Interviewer: The target is a lactose/cellobiose-specific PTS IIB subunit from Eubacteriales: MKRIVVACGSGIATSGLVANKINNLLEERGMVGKARADSIDIKSIDLEIGTADIFVSITPTFDLSNVRIPTFSGIPFLTGIGEEEIMDQFVGLL

The starting design is an 81-residue minibinder: SNETEDEIERLLDEFIEQLTKLAKKAKKKKEAGDDDVDIADIKAEMEKILDSYAKKKDNPEFIEQLRDIADPFVEAIDELS

A model of the two together, with the target as the first chain:
């Protein structure tokens, strides 16, 4: 099972909403058994990145240079603008 | 760890929520075929919201975070055009 980790510097509530939206979109695409999105505390990113396949960031941070896995903006999942294009890219990575 | 960090987080969450509502409203109008949706006006409203929040706390890091958050929203609005 592939793991998508979602983080927000402003708090866990927003990253939870984005993770829930991603999981709903995965379900719509029949991918629940293949991938799951989890919200994480940004302070845990160094630990969590080692077990993640995709990282989704809601607030930019100045120091994501050590994140080596594919990274995407979470804002499209909040707005509903451009989210399907990101989901298409997830399918290619999973 | 302190009340200032908690206040900044609260303000950023509110800011994200307000920009999200504006972006969703614009998206719905565009999908309904409303050609009166002016992308420049939506962007100007996003900047007014940013300016409003920047006045709430005189903190350079907070103001920088407001800008960093707003940029992806502005990009999303550009994709509607």
């Amino acid at each position: 099972m592939k793991r998508i980790v979602v983080a927000c510097g402003s708090g866990i509530a927003t990253s939870g909403l984005v993770a829930n939206k991603i999981n709903n979109l995965l379900e719509e695409r029949g991918m629940v058994g293949k991938a799951r999105a989890d919200s994480i505390d940004i302070k845990s990113i160094d630990l969590e990145i080692g077990t993640a396949d995709i990282f989704v960031s809601i607030t930019p941070t100045f120091d994501l240079s050590n994140v080596r896995i594919p990274t995407f903006s979470g804002i499209p999942f909040l707005t509903g603008i451009g989210e399907e294009e990101i989901m298409d890219q997830f399918v290619g990575l999973l | 760890s302190n009340e200032t960090e908690d206040e900044i987080e609260r303000l950023l969450d509110e800011f994200i929520e307000q920009l999200t509502k504006l972006a969703k409203k614009a998206k719905k109008k565009k999908e309904a075929g409303d050609d009166d949706v002016d992308i420049a006006d939506i962007k100007a409203e996003m900047e007014k919201i940013l300016d409003s929040y920047a006045k709430k706390k005189d903190n350079p890091e907070f103001i920088e975070q407001l800008r960093d958050i707003a940029d992806p929203f502005v990009e999303a609005i550009d994709e509607l055009s």

How does it sit?

Designer: It uses helices 1 and 3. On helix 1, Asp13 hydrogen-bonds to the target's Ser10 and Thr14, while Thr20, Ala23, Lys24 and Lys27 line the target stretch from Leu78 to Ile81. Helix 3 covers the target's Thr59, Pro60, Ile75, Thr79 and Ile81. Every structure and outcome here is computed, not measured.

Interviewer: True or false: K27Y would cost the binder some of its binding.

Designer: True, the predicted loss is large. Lys27 lies against the target's Gly80 and Ile81, and with tyrosine no reliable pose emerges. A rigid ring may fit this loop poorly.

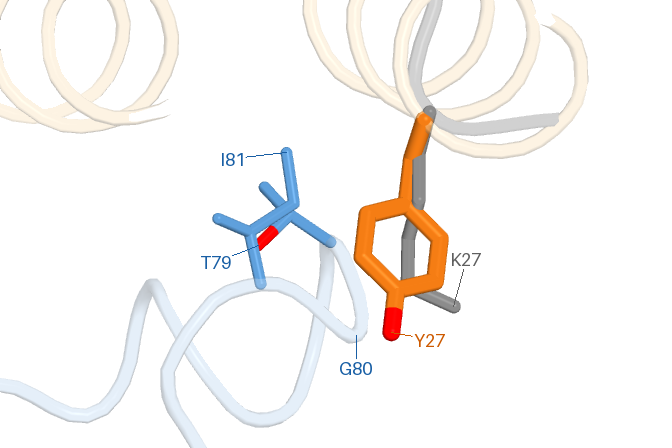
K27Y overlaid on the earlier pose near target Thr79, Gly80 and Ile81, with the old side chain gray, the new one orange and target residues blue. Each close-up shows one of several predicted models, with close polar atoms joined by dashes; a bond that most other predictions lack is treated as absent in the text.

Interviewer: Is the P72E variant worth pursuing?

Designer: Yes, it is predicted to bind better and becomes the running best. Glu72 keeps proline's contact with the target's Ile75, reaches Pro60 and hydrogen-bonds to Ser73. That polar partnership probably helps, as may removing a proline from a helix.

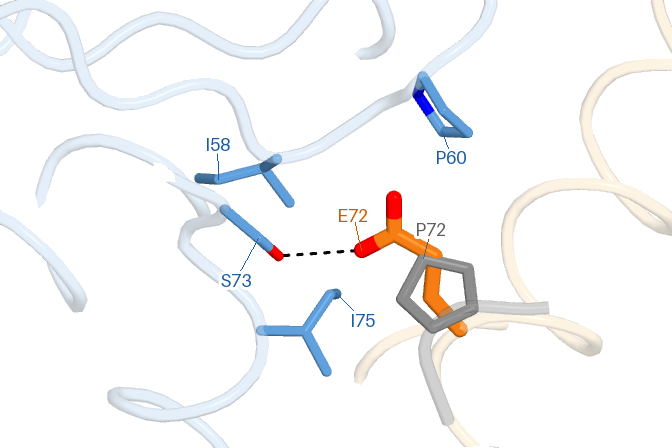
P72E beside target Pro60, Ser73 and Ile75.

Interviewer: Should E9Q go into the affinity-maturation round?

Designer: It's optional; predicted binding is about the same, and the candidate is set aside. The contact moves from the target's Ser10 to its Gly9, and the lost charge seems unimportant.

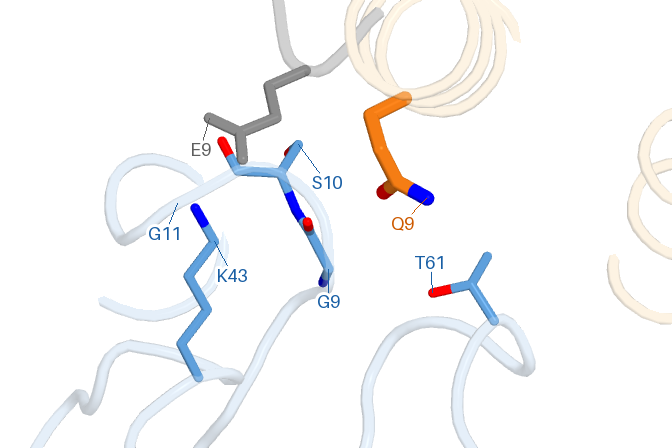
E9Q near target Gly9, Ser10 and Lys43.

Interviewer: How's binding affected by I16N+A76Q?

Designer: Very negatively, the prediction says, with no dependable pose. Ile16 sits loosely among the target's Cys8, Ser10, Thr14, Ile58 and Leu78, and Ala76 grazes its Ile81. Polar amides may suit these partly greasy surroundings badly, but either mutation could be responsible.

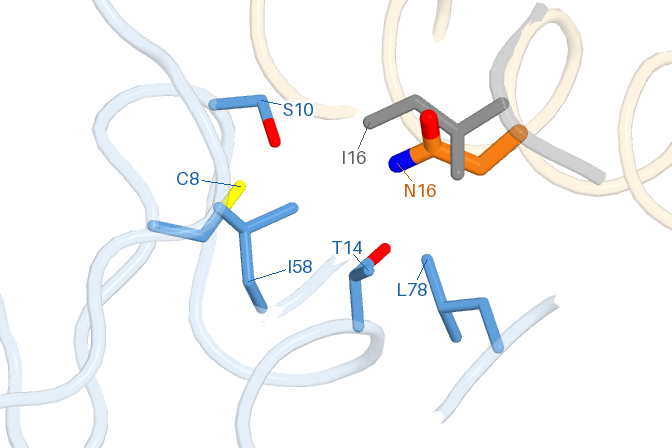
I16N overlaid on the earlier pose, near target Cys8, Thr14, Ile58 and Leu78.

Interviewer: Does E17M+E79L favor or disfavor binding?

Designer: It favors predicted binding and becomes the running best. Glu17 has no lasting target contact, whereas methionine brushes the target's Leu17. Glu79 only skims the target's Ile81 and Gly82, whereas leucine settles against Ile81. Trading charges for hydrocarbon plausibly suits both spots, though the credit can't be divided.

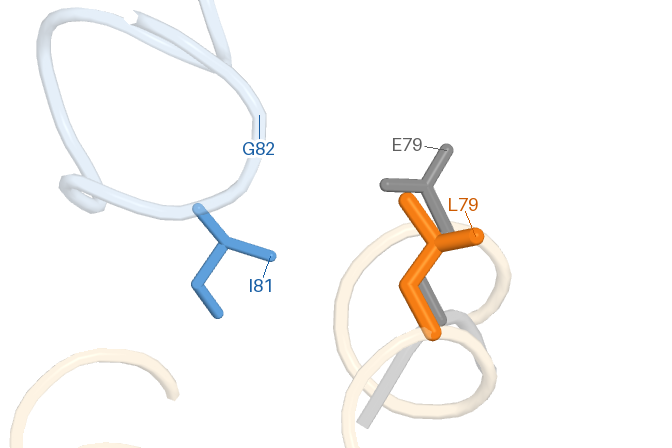
E79L beside target Ile81 and Gly82.

Interviewer: True or false: K27E would weaken binding.

Designer: True, modelled binding falls, so Lys27 stays. Glutamate still meets the target's Ile81 but loses Gly80. With tyrosine also faring poorly, lysine's combination of reach, flexibility and positive charge appears to suit this site.

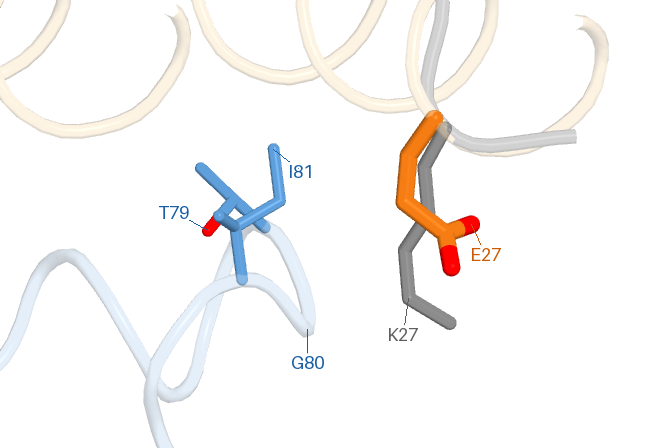
K27E beside target Thr79, Gly80 and Ile81.

Interviewer: Is E64D+F73D worth pursuing?

Designer: No, it is predicted to bind far worse, and no trustworthy pose forms. Glu64 makes no steady target contact, but Phe73 rests on the target's Ile75 and Thr79. Replacing that ring with a short, charged group is the likelier cause, although the pair doesn't isolate it.

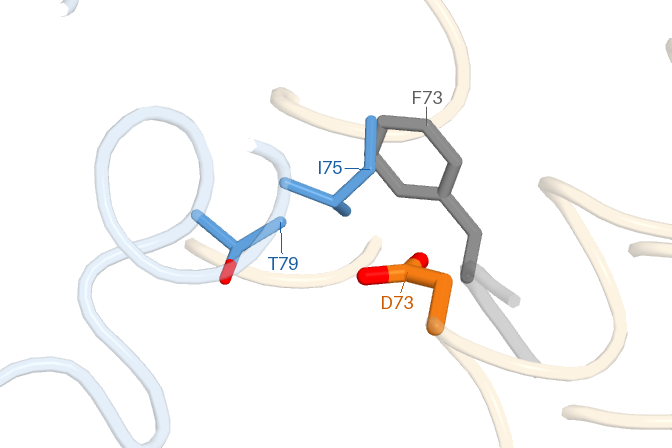
F73D near target Ile75 and Thr79.

Interviewer: Should A76T go into the maturation round?

Designer: It's optional; computed binding hardly moves, so the running best keeps alanine. Threonine retains the contact with the target's Ile81 and adds Thr79, so it fits without an evident benefit.

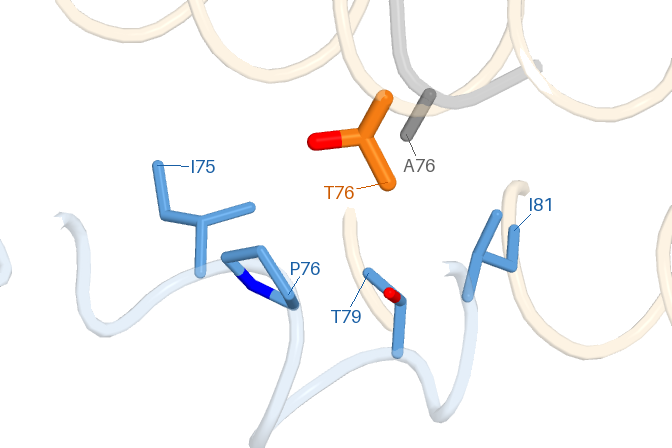
A76T among target Ile75, Pro76, Thr79 and Ile81.

Interviewer: How's binding affected by L22I?

Designer: It isn't, really, in the model, and the mutation is left out. Neither side chain on helix 1 steadily engages the target. The binder's Gln65 loses a hydrogen bond to the target's Thr61, apparently at little cost.

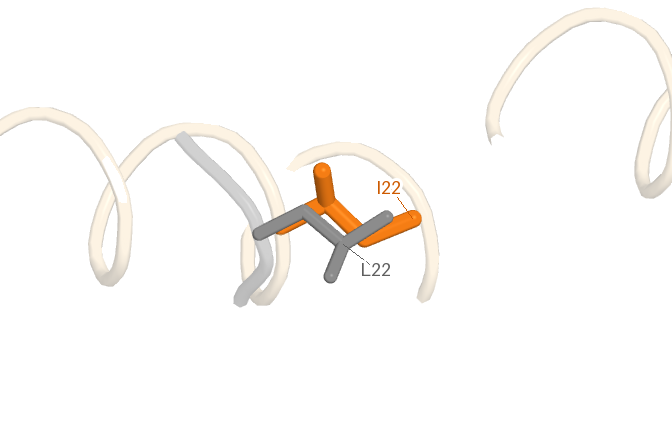
L22I, with no target residue close enough to be drawn.

Interviewer: Does A23W+E72L favor or disfavor binding?

Designer: It strongly disfavors predicted binding and is dropped. Trp23 keeps alanine's contact with the target's Thr79 and hydrogen-bonds to its backbone. Leu72 still meets the target's Ile75 but cannot bond to Ser73. The binder shifts, gaining contacts through Leu12 and Met17, while Lys27 and Leu80 come off the target's Ile81. Tryptophan's bulk may pry that end away, or the missing Ser73 bond may be to blame.

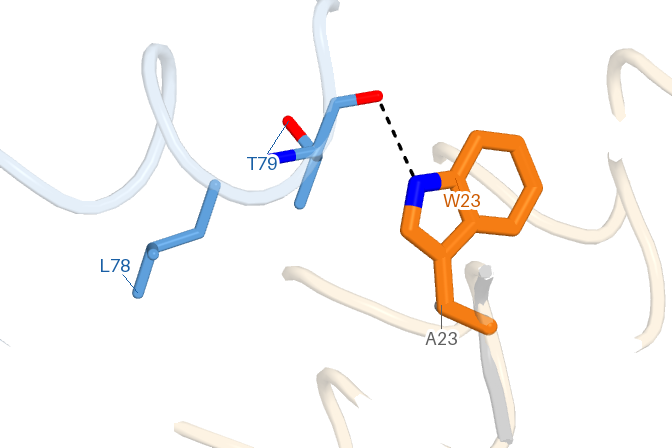
A23W near target Leu78 and Thr79, with the old binder overlaid on the new pose.

Interviewer: True or false: E9G+A76R would cost the binder some binding.

Designer: False; it gains predicted binding and becomes the running best. Arg76 spans the target's Pro76 and Ile81, where alanine reaches only Ile81. The binder's Gly9 just grazes the target loop that glutamate rested on, perhaps leaving room for its neighbors. Leu12 now meets the target's Thr59, and Asp13 gains Cys8 and a backbone hydrogen bond to the target's Gly9. Bonds to the target's Thr14 and Thr61 are lost. Either mutation could contribute.

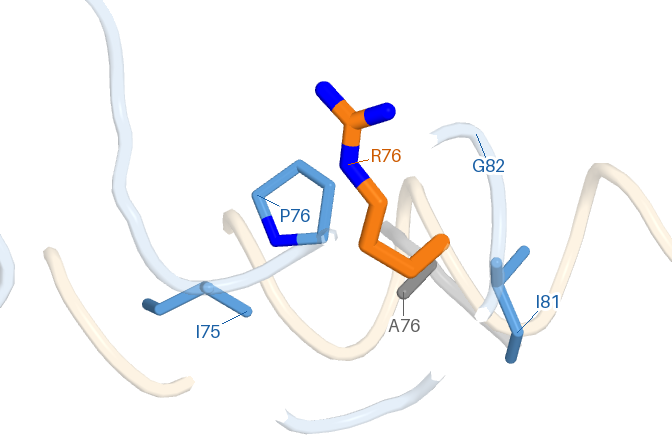
A76R among target Ile75, Pro76, Ile81 and Gly82.

Interviewer: Is T20A worth pursuing?

Designer: Not for binding, which is predicted to stay about level, so Thr20 remains. Alanine touches the target's Leu78 just as threonine does, suggesting the hydroxyl is dispensable.

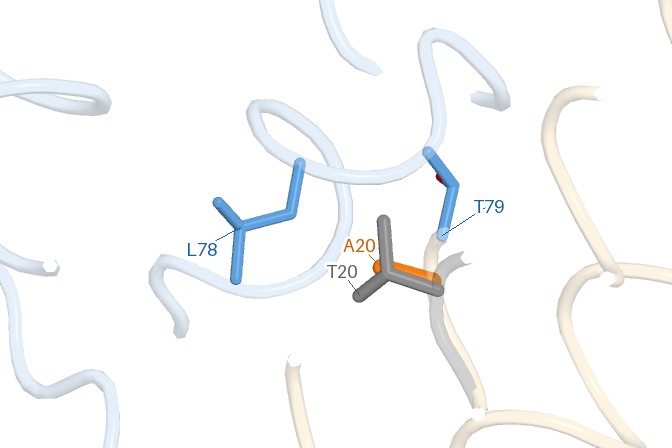
T20A beside target Leu78 and Thr79.

Interviewer: Should I16L+T20I go into the maturation round?

Designer: No; it seems to undermine modelled binding severely. Ile16 lies against the target's Ile58 and Thr59, while leucine trades Thr59 for Thr14. Ile20 still meets the target's Leu78. The pose moves, breaking the salt bridge from the binder's Asp6 to the target's Lys43 and pulling Leu12 off Thr59. Both replacements are hydrophobic, so shape is probably the trouble, at one position or both.

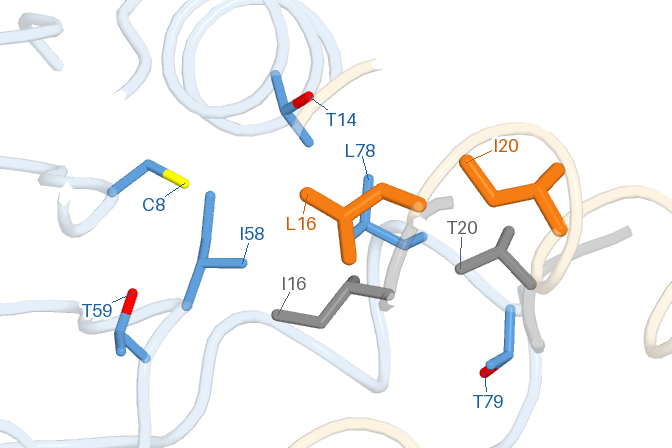
I16L+T20I near target Thr14, Ile58, Thr59 and Leu78.

Interviewer: How's binding affected by M17E+E72D?

Designer: Negatively, by prediction, so neither is kept. Met17 rests on the target's Leu78 in the running best, and glutamate gives that up. Asp72 preserves both the hydrogen bond to the target's Ser73 and the Ile75 contact. That points toward the methionine, though the shorter acid could also draw the binder out of position: the Asp6 salt bridge disappears here too.

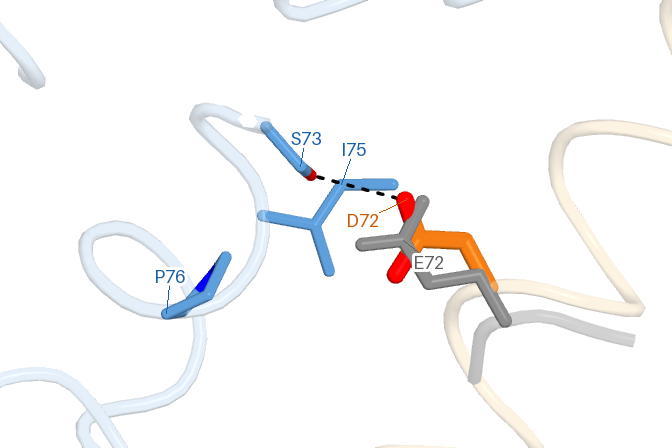
E72D beside target Ser73, Ile75 and Pro76.

Interviewer: Does R76T favor or disfavor binding?

Designer: It disfavors predicted binding, so Arg76 stays. Threonine meets the target's Thr79 and Ile81 but misses Pro76, and the binder's Leu12 and Asp13 lose the contacts they gained with E9G+A76R. Since threonine earlier performed like alanine, arginine probably supplies part of that pair's gain, perhaps through its long reach.

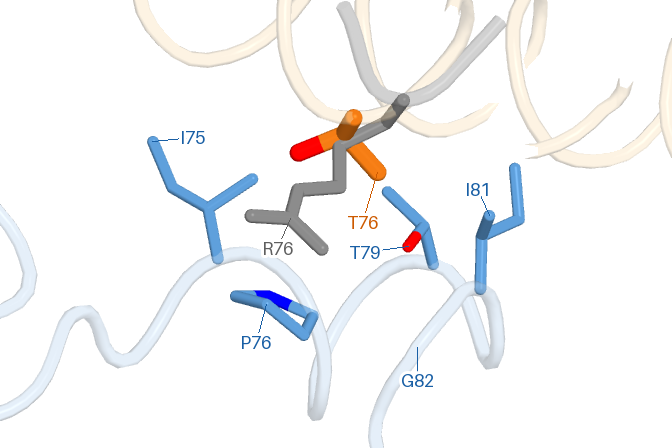
R76T among target Pro76, Thr79 and Ile81.

Interviewer: True or false: A23G+K24Q would cost some binding.

Designer: True, computed binding drops and the candidate is discarded. Gln24 hydrogen-bonds to the backbone of the target's Leu78 and sits closer against Thr79 than lysine does. Gly23, however, loses alanine's snug contact with Thr79 and may loosen helix 1. That could outweigh the new bond, though the two effects aren't separated.

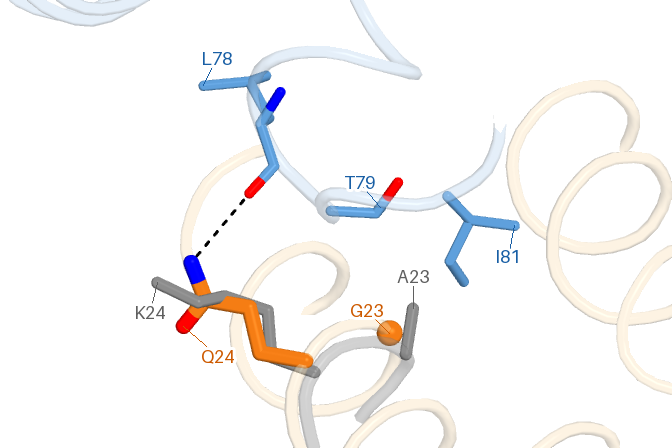
A23G+K24Q near target Leu78, Thr79 and Ile81.

Interviewer: Which design comes out best overall?

Designer: The one carrying E9G+E17M+P72E+A76R+E79L, predicted to bind far better than the start, with a confidently modelled interface.

Its sequence is: SNETEDEIGRLLDEFIMQLTKLAKKAKKKKEAGDDDVDIADIKAEMEKILDSYAKKKDNPEFIEQLRDIADEFVERIDLLS

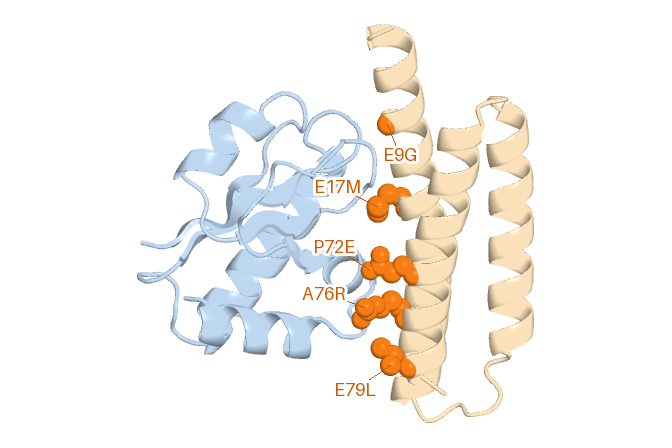
The final complex, with the target pale blue, the binder pale orange and side chains that differ from the start as orange spheres.

Interviewer: What does this target want from a binder?

Designer: The predictions favor nonpolar cover for the target's stretch from Ile75 to Ile81. The binder supplies it with Phe73, Met17, Leu79 and Leu80, small side chains at 20 and 23, and the long stems of Lys27 and Arg76. Its Ile16 and Leu12 cover the target's Ile58 and Thr59.

They also favor well-placed polar partners: Glu72 for the target's Ser73, Asp6 for its Lys43, and Asp13 for its Thr59 and the backbone of Gly9 and Ser10.

They argue against tyrosine or glutamate at binder position 27 and against shortening Arg76 to threonine. Less certainly, because the evidence comes from paired mutations, they disfavor a charge at 17 or 73, reshaping Ile16, enlarging Thr20, and tryptophan or glycine at 23. An extra hydrogen bond does not guarantee a predicted gain when the surrounding fit suffers.